The target is a bacterial SnoaL-like domain-containing protein.

Target sequence: MIGALVAKKALADSFDALNRHDLPRFMAAWRDDGVFIYPGEIPESGTFQGKSAVEGWFRRFFEQFPTIQFDVRDICVRNIFDVAGNNVVAVHWNIQLTNREGRVGQNSGVTVVSIARGKVLLVKDFIFDLGGNFRRNWSAP

Starting binder: NFNLESDPAEDRAIVRAAIREVIRRARRARRNGGVGLEAVRESYEFLKAFVAKYFDGDDQIIPDLFRELKAILDQ

Predicted starting complex, target first:
């Protein structure tokens, strides 16, 4: 369906923006009242409410990881018949990161994205490895 | 102050929809001589792992959907 294809393209485009460190393009897709939820038990974990807070989080992410390589494996759309730009999308990805110390990290996960009127309203990450390697990659040099 | 925090019922609904989409892909792959089945198996294995890690199995529909998908893959 057209709605599913549009949602899949929008999400693929967002992940491409992340791979390119293109913060303006990534943030253009977000609603002003958008919310990001990052998992784990590190200072960067939590709920970040509003487009400005979300932008700050992704600026920190780009600063910590000079190299970001998401590999999107699948995108599943809850409502394939949507024409209003309201949907929920699940993105399965693998990632390779290189942090500021040059440490290479690998992980996988699901990002669940709620879209309202064609813009990102809520993003929740589910990350498979939240253990020591995850914490070490986020640690400051 | 109704917030936008994740709702477990909503999360289960997206998982069900994802499995149903993969079932449709599996059926299409079978009609097309098996083209695309490896990608379907990858999504199946991933969704099983995701459910096992993040959902405690209090849903009655998800196990049935996985059973249906596995049956198609095992044809």
């Amino acid at each position: 369906m057209i709605g599913a294809l549009v949602a899949k393209k929008a999400l693929a485009d967002s992940f491409d923006a992340l791979n390119r460190h293109d913060l303006p393009r990534f943030m253009a897709a977000w609603r002003d009242d958008g919310v990001f939820i990052y998992p784990g038990e590190i200072p960067e974990s939590g709920t970040f409410q509003g487009k400005s807070a979300v932008e700050g989080w992704f600026r920190r992410f780009f600063e910590q990881f000079p190299t970001i390589q998401f590999d999107v494996r699948d995108i599943c759309v809850r409502n394939i018949f949507d024409v209003a730009g309201n949907n929920v999308v699940a993105v399965h990805w693998n990632i390779q990161l290189t942090n500021r110390e040059g440490r290479v990290g690998q992980n996988s996960g699901v990002t669940v994205v709620s879209i309202a009127r064609g813009k990102v309203l809520l993003v929740k990450d589910f990350i498979f490895d939240l253990g020591g390697n995850f914490r070490r990659n986020w640690s400051a040099p | 102050n109704f917030n936008l925090e994740s709702d477990p019922a909503e999360d289960r609904a997206i998982v069900r929809a994802a499995i149903r989409e993969v079932i449709r892909r599996a059926r299409r792959a079978r009609r097309n001589g098996g083209v695309g089945l490896e990608a379907v198996r990858e999504s199946y294995e991933f969704l099983k792992a995701f459910v096992a890690k993040y959902f405690d199995g209090d849903d009655q529909i998800i196990p049935d959907l996985f059973r249906e998908l596995k049956a198609i893959l095992d044809q």

All structures and binding effects here are computed rather than measured, so they may be mistaken.

## F50Y

What does F50Y do in the binder's second helix, where F50 rests against target V110, F126 and F128?

This candidate is predicted to bind worse, so the starting design stays. The binder adopts a different pose, with Y50 against target L5, V6 and K9. The added hydroxyl may be hard to accommodate in the original nonpolar patch.

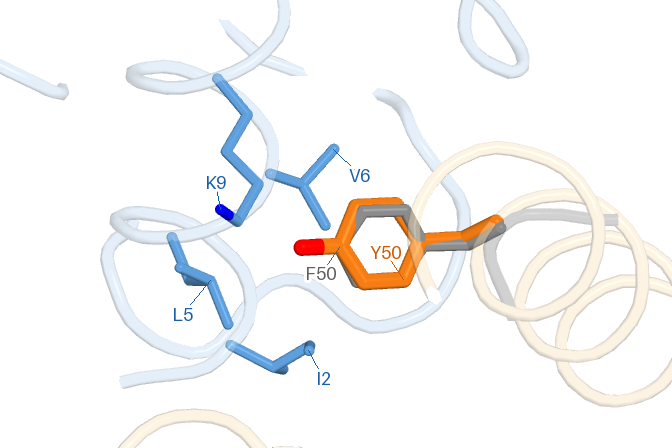
F50Y is shown with the old binder laid onto the new pose, the old side chain gray, the new one orange, and target I2, L5, V6 and K9 blue. Only one of the repeated predictions is pictured each time, with dashes for its possible hydrogen bonds; only those that persist from model to model count as bonds in the text.

## Y54F

Binder Y54, a turn further along, touches target F126 and hydrogen-bonds to the backbone of I127. What happens when Y54F removes its hydroxyl?

Predicted affinity rises sharply, making this the best design so far. F54 loses the hydrogen bond but lies against target F126, I127 and F128. In this setting, nonpolar packing seems to be worth more than the polar link.

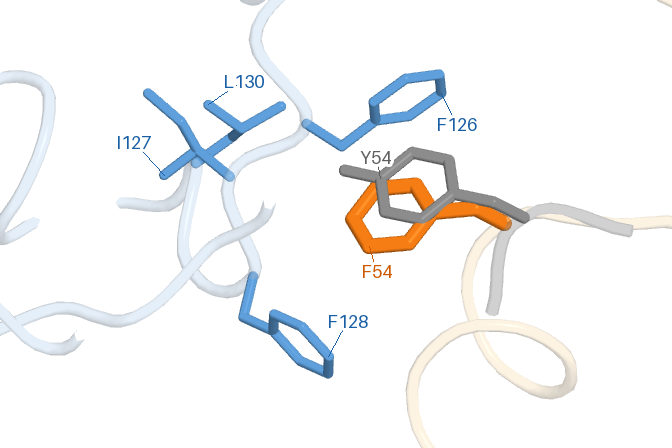
Y54F is shown with target F126, I127, F128 and L130.

## I14M

In the binder's first helix, I14 sits against target R78, V88 and V112. How does I14M fare?

It is predicted to destabilize the complex greatly and is not kept. No reliable pose emerges, so contacts cannot explain the loss. Flexible methionine may fit these surroundings less readily than branched isoleucine.

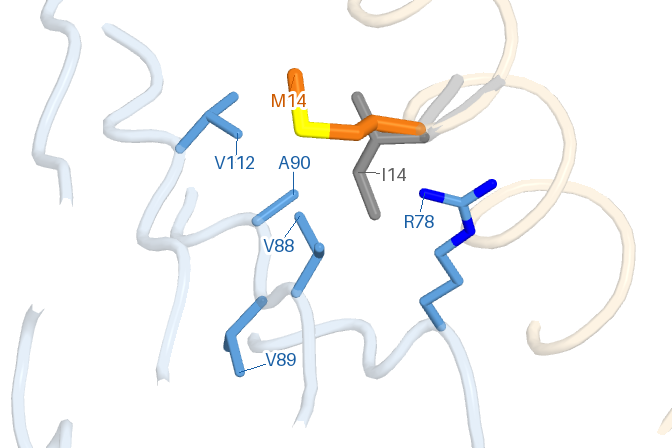
I14M is laid onto the earlier design's pose, beside target R78, V88, V89, A90 and V112.

## E42G

What comes of E42G, which removes a salt bridge between the binder's second helix and target R73?

Predicted binding is much reduced, and E42 stays. G42 makes no consistent target contact; elsewhere, binder L4 gains contact with target L121, while binder A49 leaves target F128. Losing the charge pair probably hurts, and glycine may also loosen the helix.

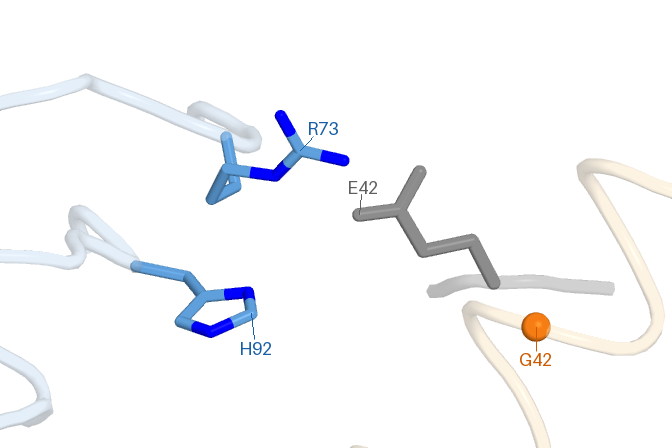
E42G appears with target R73 and H92.

## A49Y

Binder A49, in the second helix, meets target F128 with only a methyl group for a side chain. What if A49Y puts a ring there?

Predicted affinity falls steeply, so alanine remains. The binder cannot be placed with confidence, which leaves the cause open, though tyrosine may be too bulky for the space beside F128.

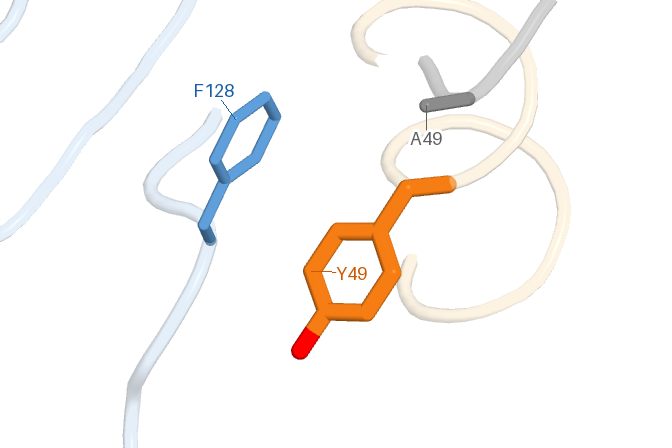
A49Y is drawn beside target F128.

## R24Y

How does R24Y affect the binder's first helix, where R24 only grazes target I80?

The replacement is expected to reduce affinity and is dropped. Y24 finds no lasting partner, and the pose shifts, separating binder I14 from target R78 and binder A49 from target F128. The cost may lie in that shift, although the contacts do not reveal what triggers it.

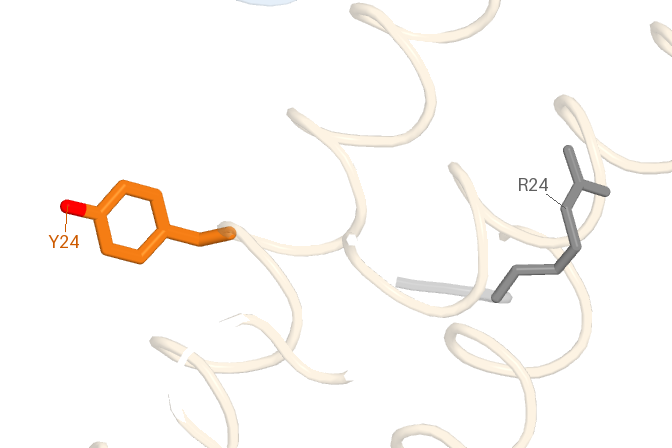
R24Y is shown with the old binder laid onto the new pose and no target residue near enough to draw.

## R25L

Neighboring binder R25 forms a salt bridge with target D74 and a hydrogen bond to the backbone of I75, but lies near the target's likewise positive K8. What is the net effect of R25L?

The candidate is predicted to bind far worse, and R25 is retained. No dependable pose is found. Leucine would remove any repulsion from K8, but can supply neither polar interaction, and those probably matter more.

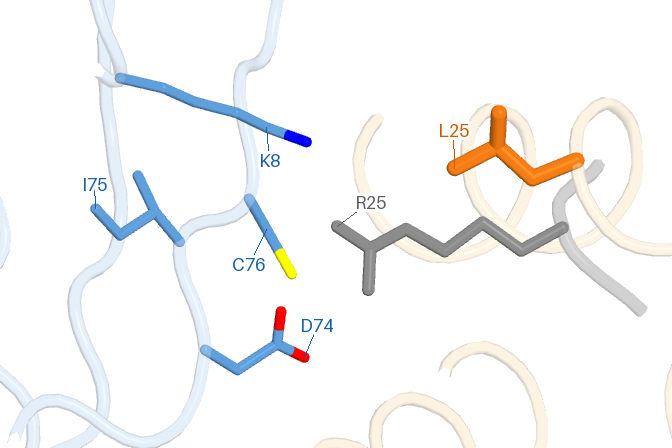
R25L is shown with target K8, D74, I75 and C76.

## F50W

What does F50W do at the binder position facing target V110, F126 and F128?

It is predicted to stabilize the complex and joins Y54F in the best design so far. W50 lies against target A90, V110, V112 and F126. Its larger ring system probably covers this nonpolar patch more fully, suggesting that tyrosine's difficulty comes from its hydroxyl rather than its size.

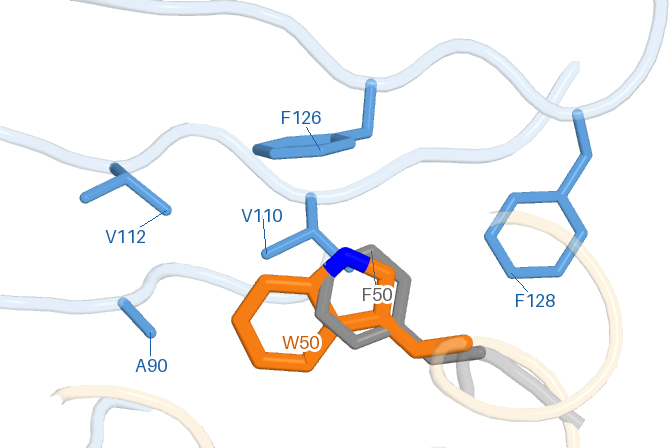
F50W appears among target A90, V110, V112, F126 and F128.

## E5A

Binder E5, in the N-terminal loop, brushes target I37, Q49 and L122. What follows from E5A?

Predicted binding is essentially unchanged, and the replacement is not carried forward. A5 makes only glancing contact with target I37 and K124, so the glutamate's charge and length appear to contribute little.

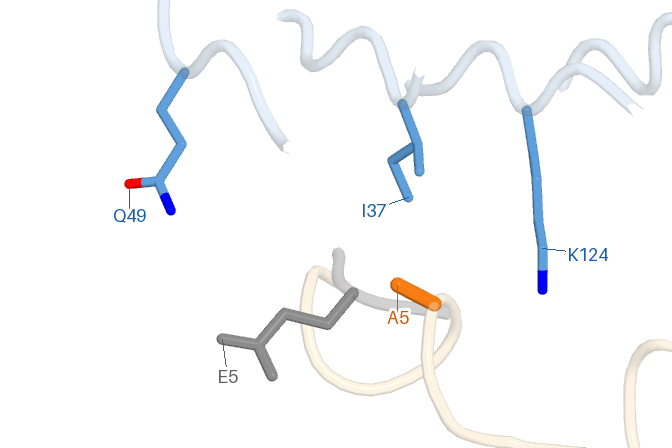
E5A is drawn with target I37, Q49 and K124.

## F2Y+E21L+W50F

How does F2Y+E21L+W50F compare with the best design so far? Binder F2, in the loop, has no regular partner. Binder E21, in the first helix, pairs with target K8, touches C76 and hydrogen-bonds to the V77 backbone, while binder W50 covers target A90, V110, V112 and F126.

Predicted affinity falls sharply, and none of the replacements is kept. Y2 reaches target L121, L21 lies along target C76, V77 and R78, and F50 returns to target V110, F126 and F128. Binder E10 loses its salt bridge to target R78, and binder A49 parts from target F128. Giving up tryptophan probably contributes, but the individual effects cannot be separated.

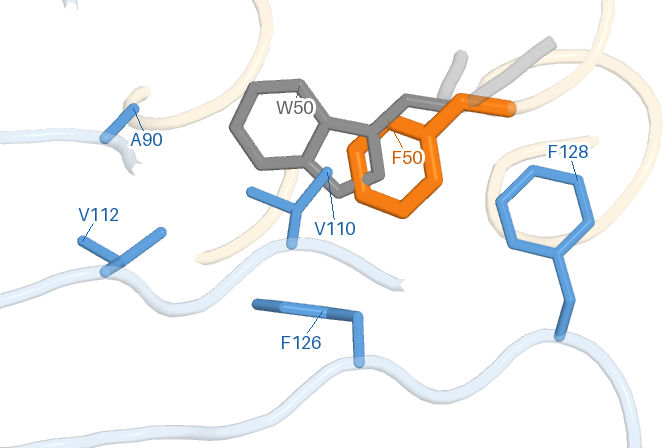
W50F is shown with target A90, V110, V112, F126 and F128.

## L4V+R25N+F46Q

What happens with L4V+R25N+F46Q? The binder's loop residue L4 touches target V35 and L121, its R25 engages target D74 and the I75 backbone near K8, and its F46, in the second helix, leans on target H92 and V110.

The combination is expected to reduce affinity greatly and is discarded. It yields no trustworthy pose. Shortening a nonpolar side chain, removing a salt bridge and trading a ring for an amide could each be costly, so no single replacement can be blamed.

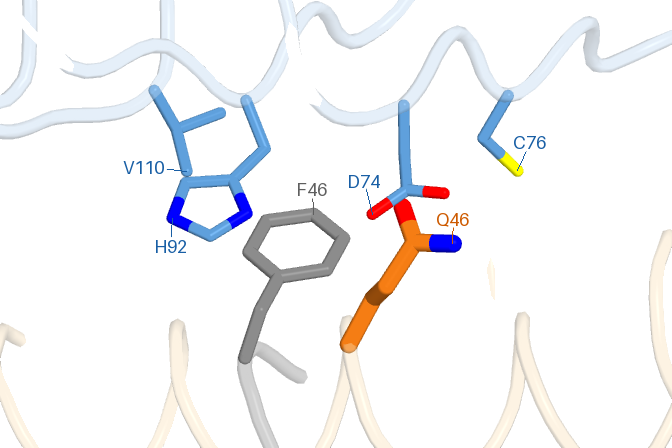
F46Q appears with target D74, C76, H92 and V110.

## I14M alongside W50

With W50 now in the binder and I14 still against target R78, V88 and V112, what does I14M do?

This candidate is predicted to bind much worse than the best design so far and is set aside. The pose shifts, taking M14 to target P39 and F126. Binder V15 meets target F126, binder A18 moves from target C76 to F128, and binder E10 and A17 lose target R78. Binder E21 also ends up near the similarly negative target D129. Here methionine seems to pull the first helix out of position.

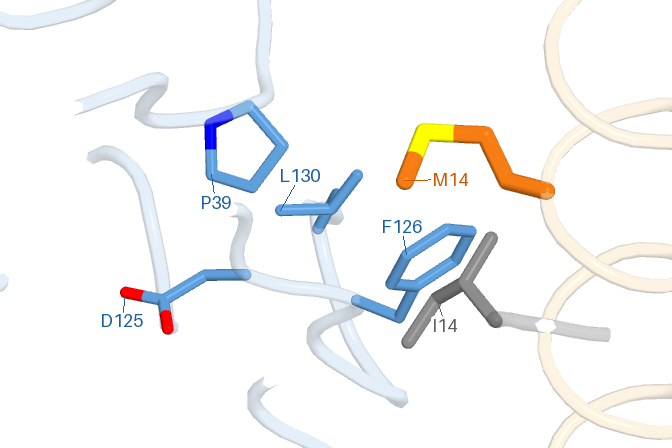
I14M is shown with target P39, D125, F126 and L130, the old binder laid onto the new pose.

## R28H

Binder R28, in the first helix, makes only faint contact with target M1. What is the effect of R28H?

Predicted affinity stays about level, and arginine is retained. H28 has no persistent target contact, suggesting that this position lies at the margin of the interface.

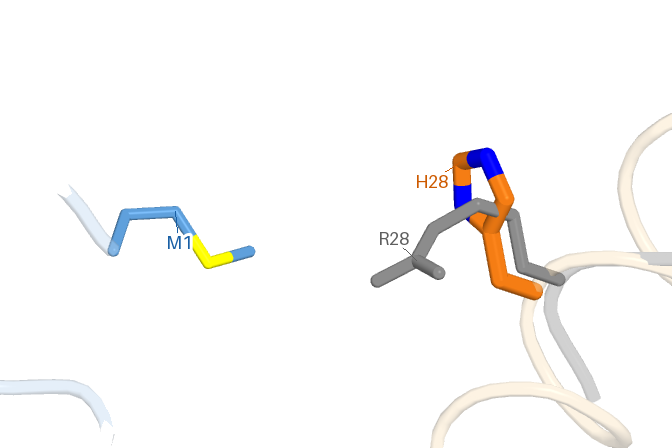
R28H is drawn with target M1.

## I14M+E21I+F54Y

How does I14M+E21I+F54Y fare? Beforehand, binder I14 touches target R78, V88 and V112; binder E21 engages target K8, C76 and the V77 backbone; and binder F54 rests on target F126, I127 and F128.

Predicted binding is improved, and the candidate becomes the best design so far. M14 keeps isoleucine's partners and extends to target V89 and A90. I21 touches target C76 without the former polar links, while Y54 lies against target F126 and I127 and regains the backbone hydrogen bond. Binder E42 and F46 now press against target R73, and F46 also gains target W93 while losing V110.

Since I14M alone is unfavorable both times, its fit appears to depend on the accompanying replacements, which may let the helices settle with room for methionine. None can be credited individually.

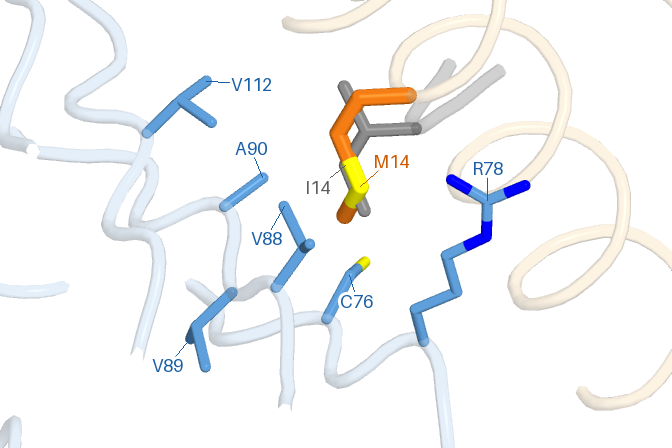
I14M appears among target C76, R78, V88, V89, A90 and V112.

## A13M

What does A13M do in the binder's first helix, where A13 just skims target R78?

Predicted binding is about the same, so alanine stays. M13 also scarcely reaches R78, and its extra length apparently finds no useful surface to cover.

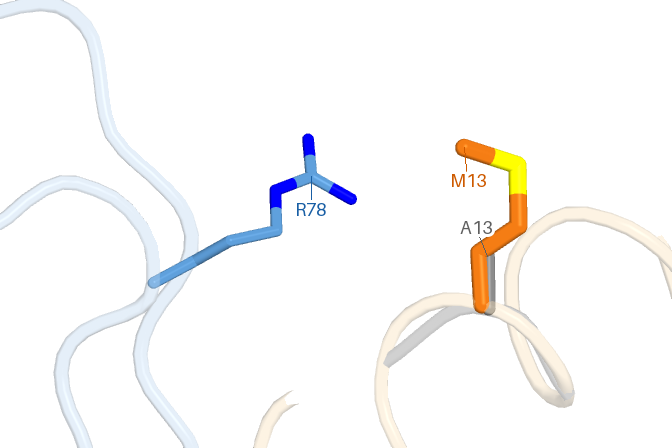
A13M is shown beside target R78.

## M14Q

Binder M14 nestles against target R78, V88, V89, A90 and V112. What if M14Q substitutes a polar side chain of similar length?

The replacement is predicted to destabilize the complex severely, and methionine remains. There is no convincing pose to inspect, but burying an amide in this largely nonpolar site would probably leave its hydrogen-bonding groups unsatisfied.

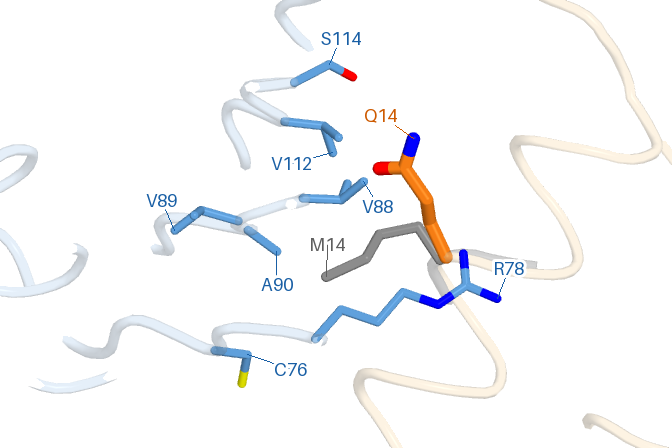
M14Q is laid onto the earlier design's pose, with target C76, R78, V88, V89, A90, V112 and S114.

## E5D

The binder's loop residue E5 now lightly touches target I37. What happens when E5D shortens it and keeps the charge?

Predicted affinity hardly moves, and E5 is kept. D5 has no stable target contact. Together with E5A, this suggests that the side chain matters little to the interface.

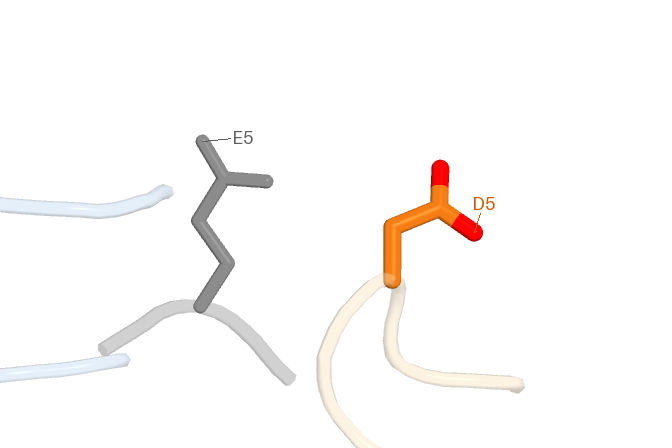
E5D is shown with the old binder laid onto the new pose and no target residue close enough to draw.

## The final design

Which design comes out best overall? It is the product of I14M+E21I+F54Y, which is predicted to bind far better than the start, with a confidently modelled interface. Because position 54 returns to tyrosine, its net change is I14M+E21I+F50W.

Final binder: NFNLESDPAEDRAMVRAAIRIVIRRARRARRNGGVGLEAVRESYEFLKAWVAKYFDGDDQIIPDLFRELKAILDQ

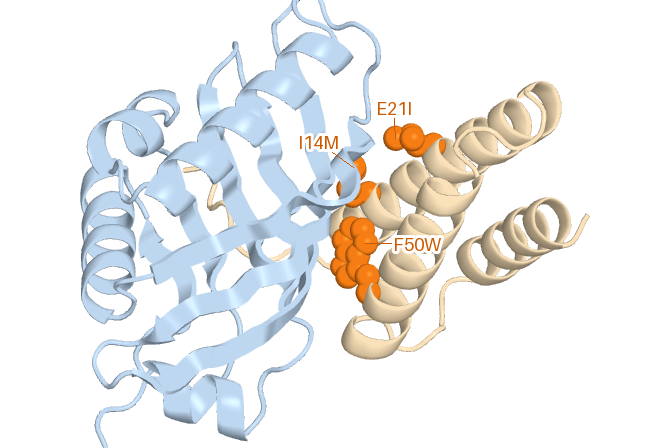
The whole final complex shows the target in pale blue and the binder in pale orange, with side chains that differ from the start as orange spheres.

## What does this target want from a binder?

The predictions favor a nonpolar core supplied by both helices. Binder position 50 does best with tryptophan, spanning target A90, V110, V112, F126 and F128. Position 14 suits a hydrophobic side chain against target R78, V88 and V112, with methionine favored only in the company of I21 and Y54. Position 54 takes an aromatic ring beside target F126 and I127: phenylalanine wins as a single replacement, yet tyrosine serves in the best combination. Binder F46 adds a ring against target R73, H92, W93 and F128, though it is never varied alone.

Around that core, the predictions favor complementary charges, with binder R25 facing target D74 and binder E42 facing target R73. Binder positions 5, 13 and 28 tolerate the replacements tried without gaining from them. The predictions argue against removing either of those salt bridges, placing glutamine at binder position 14, or introducing tyrosine at 24, 49 or 50.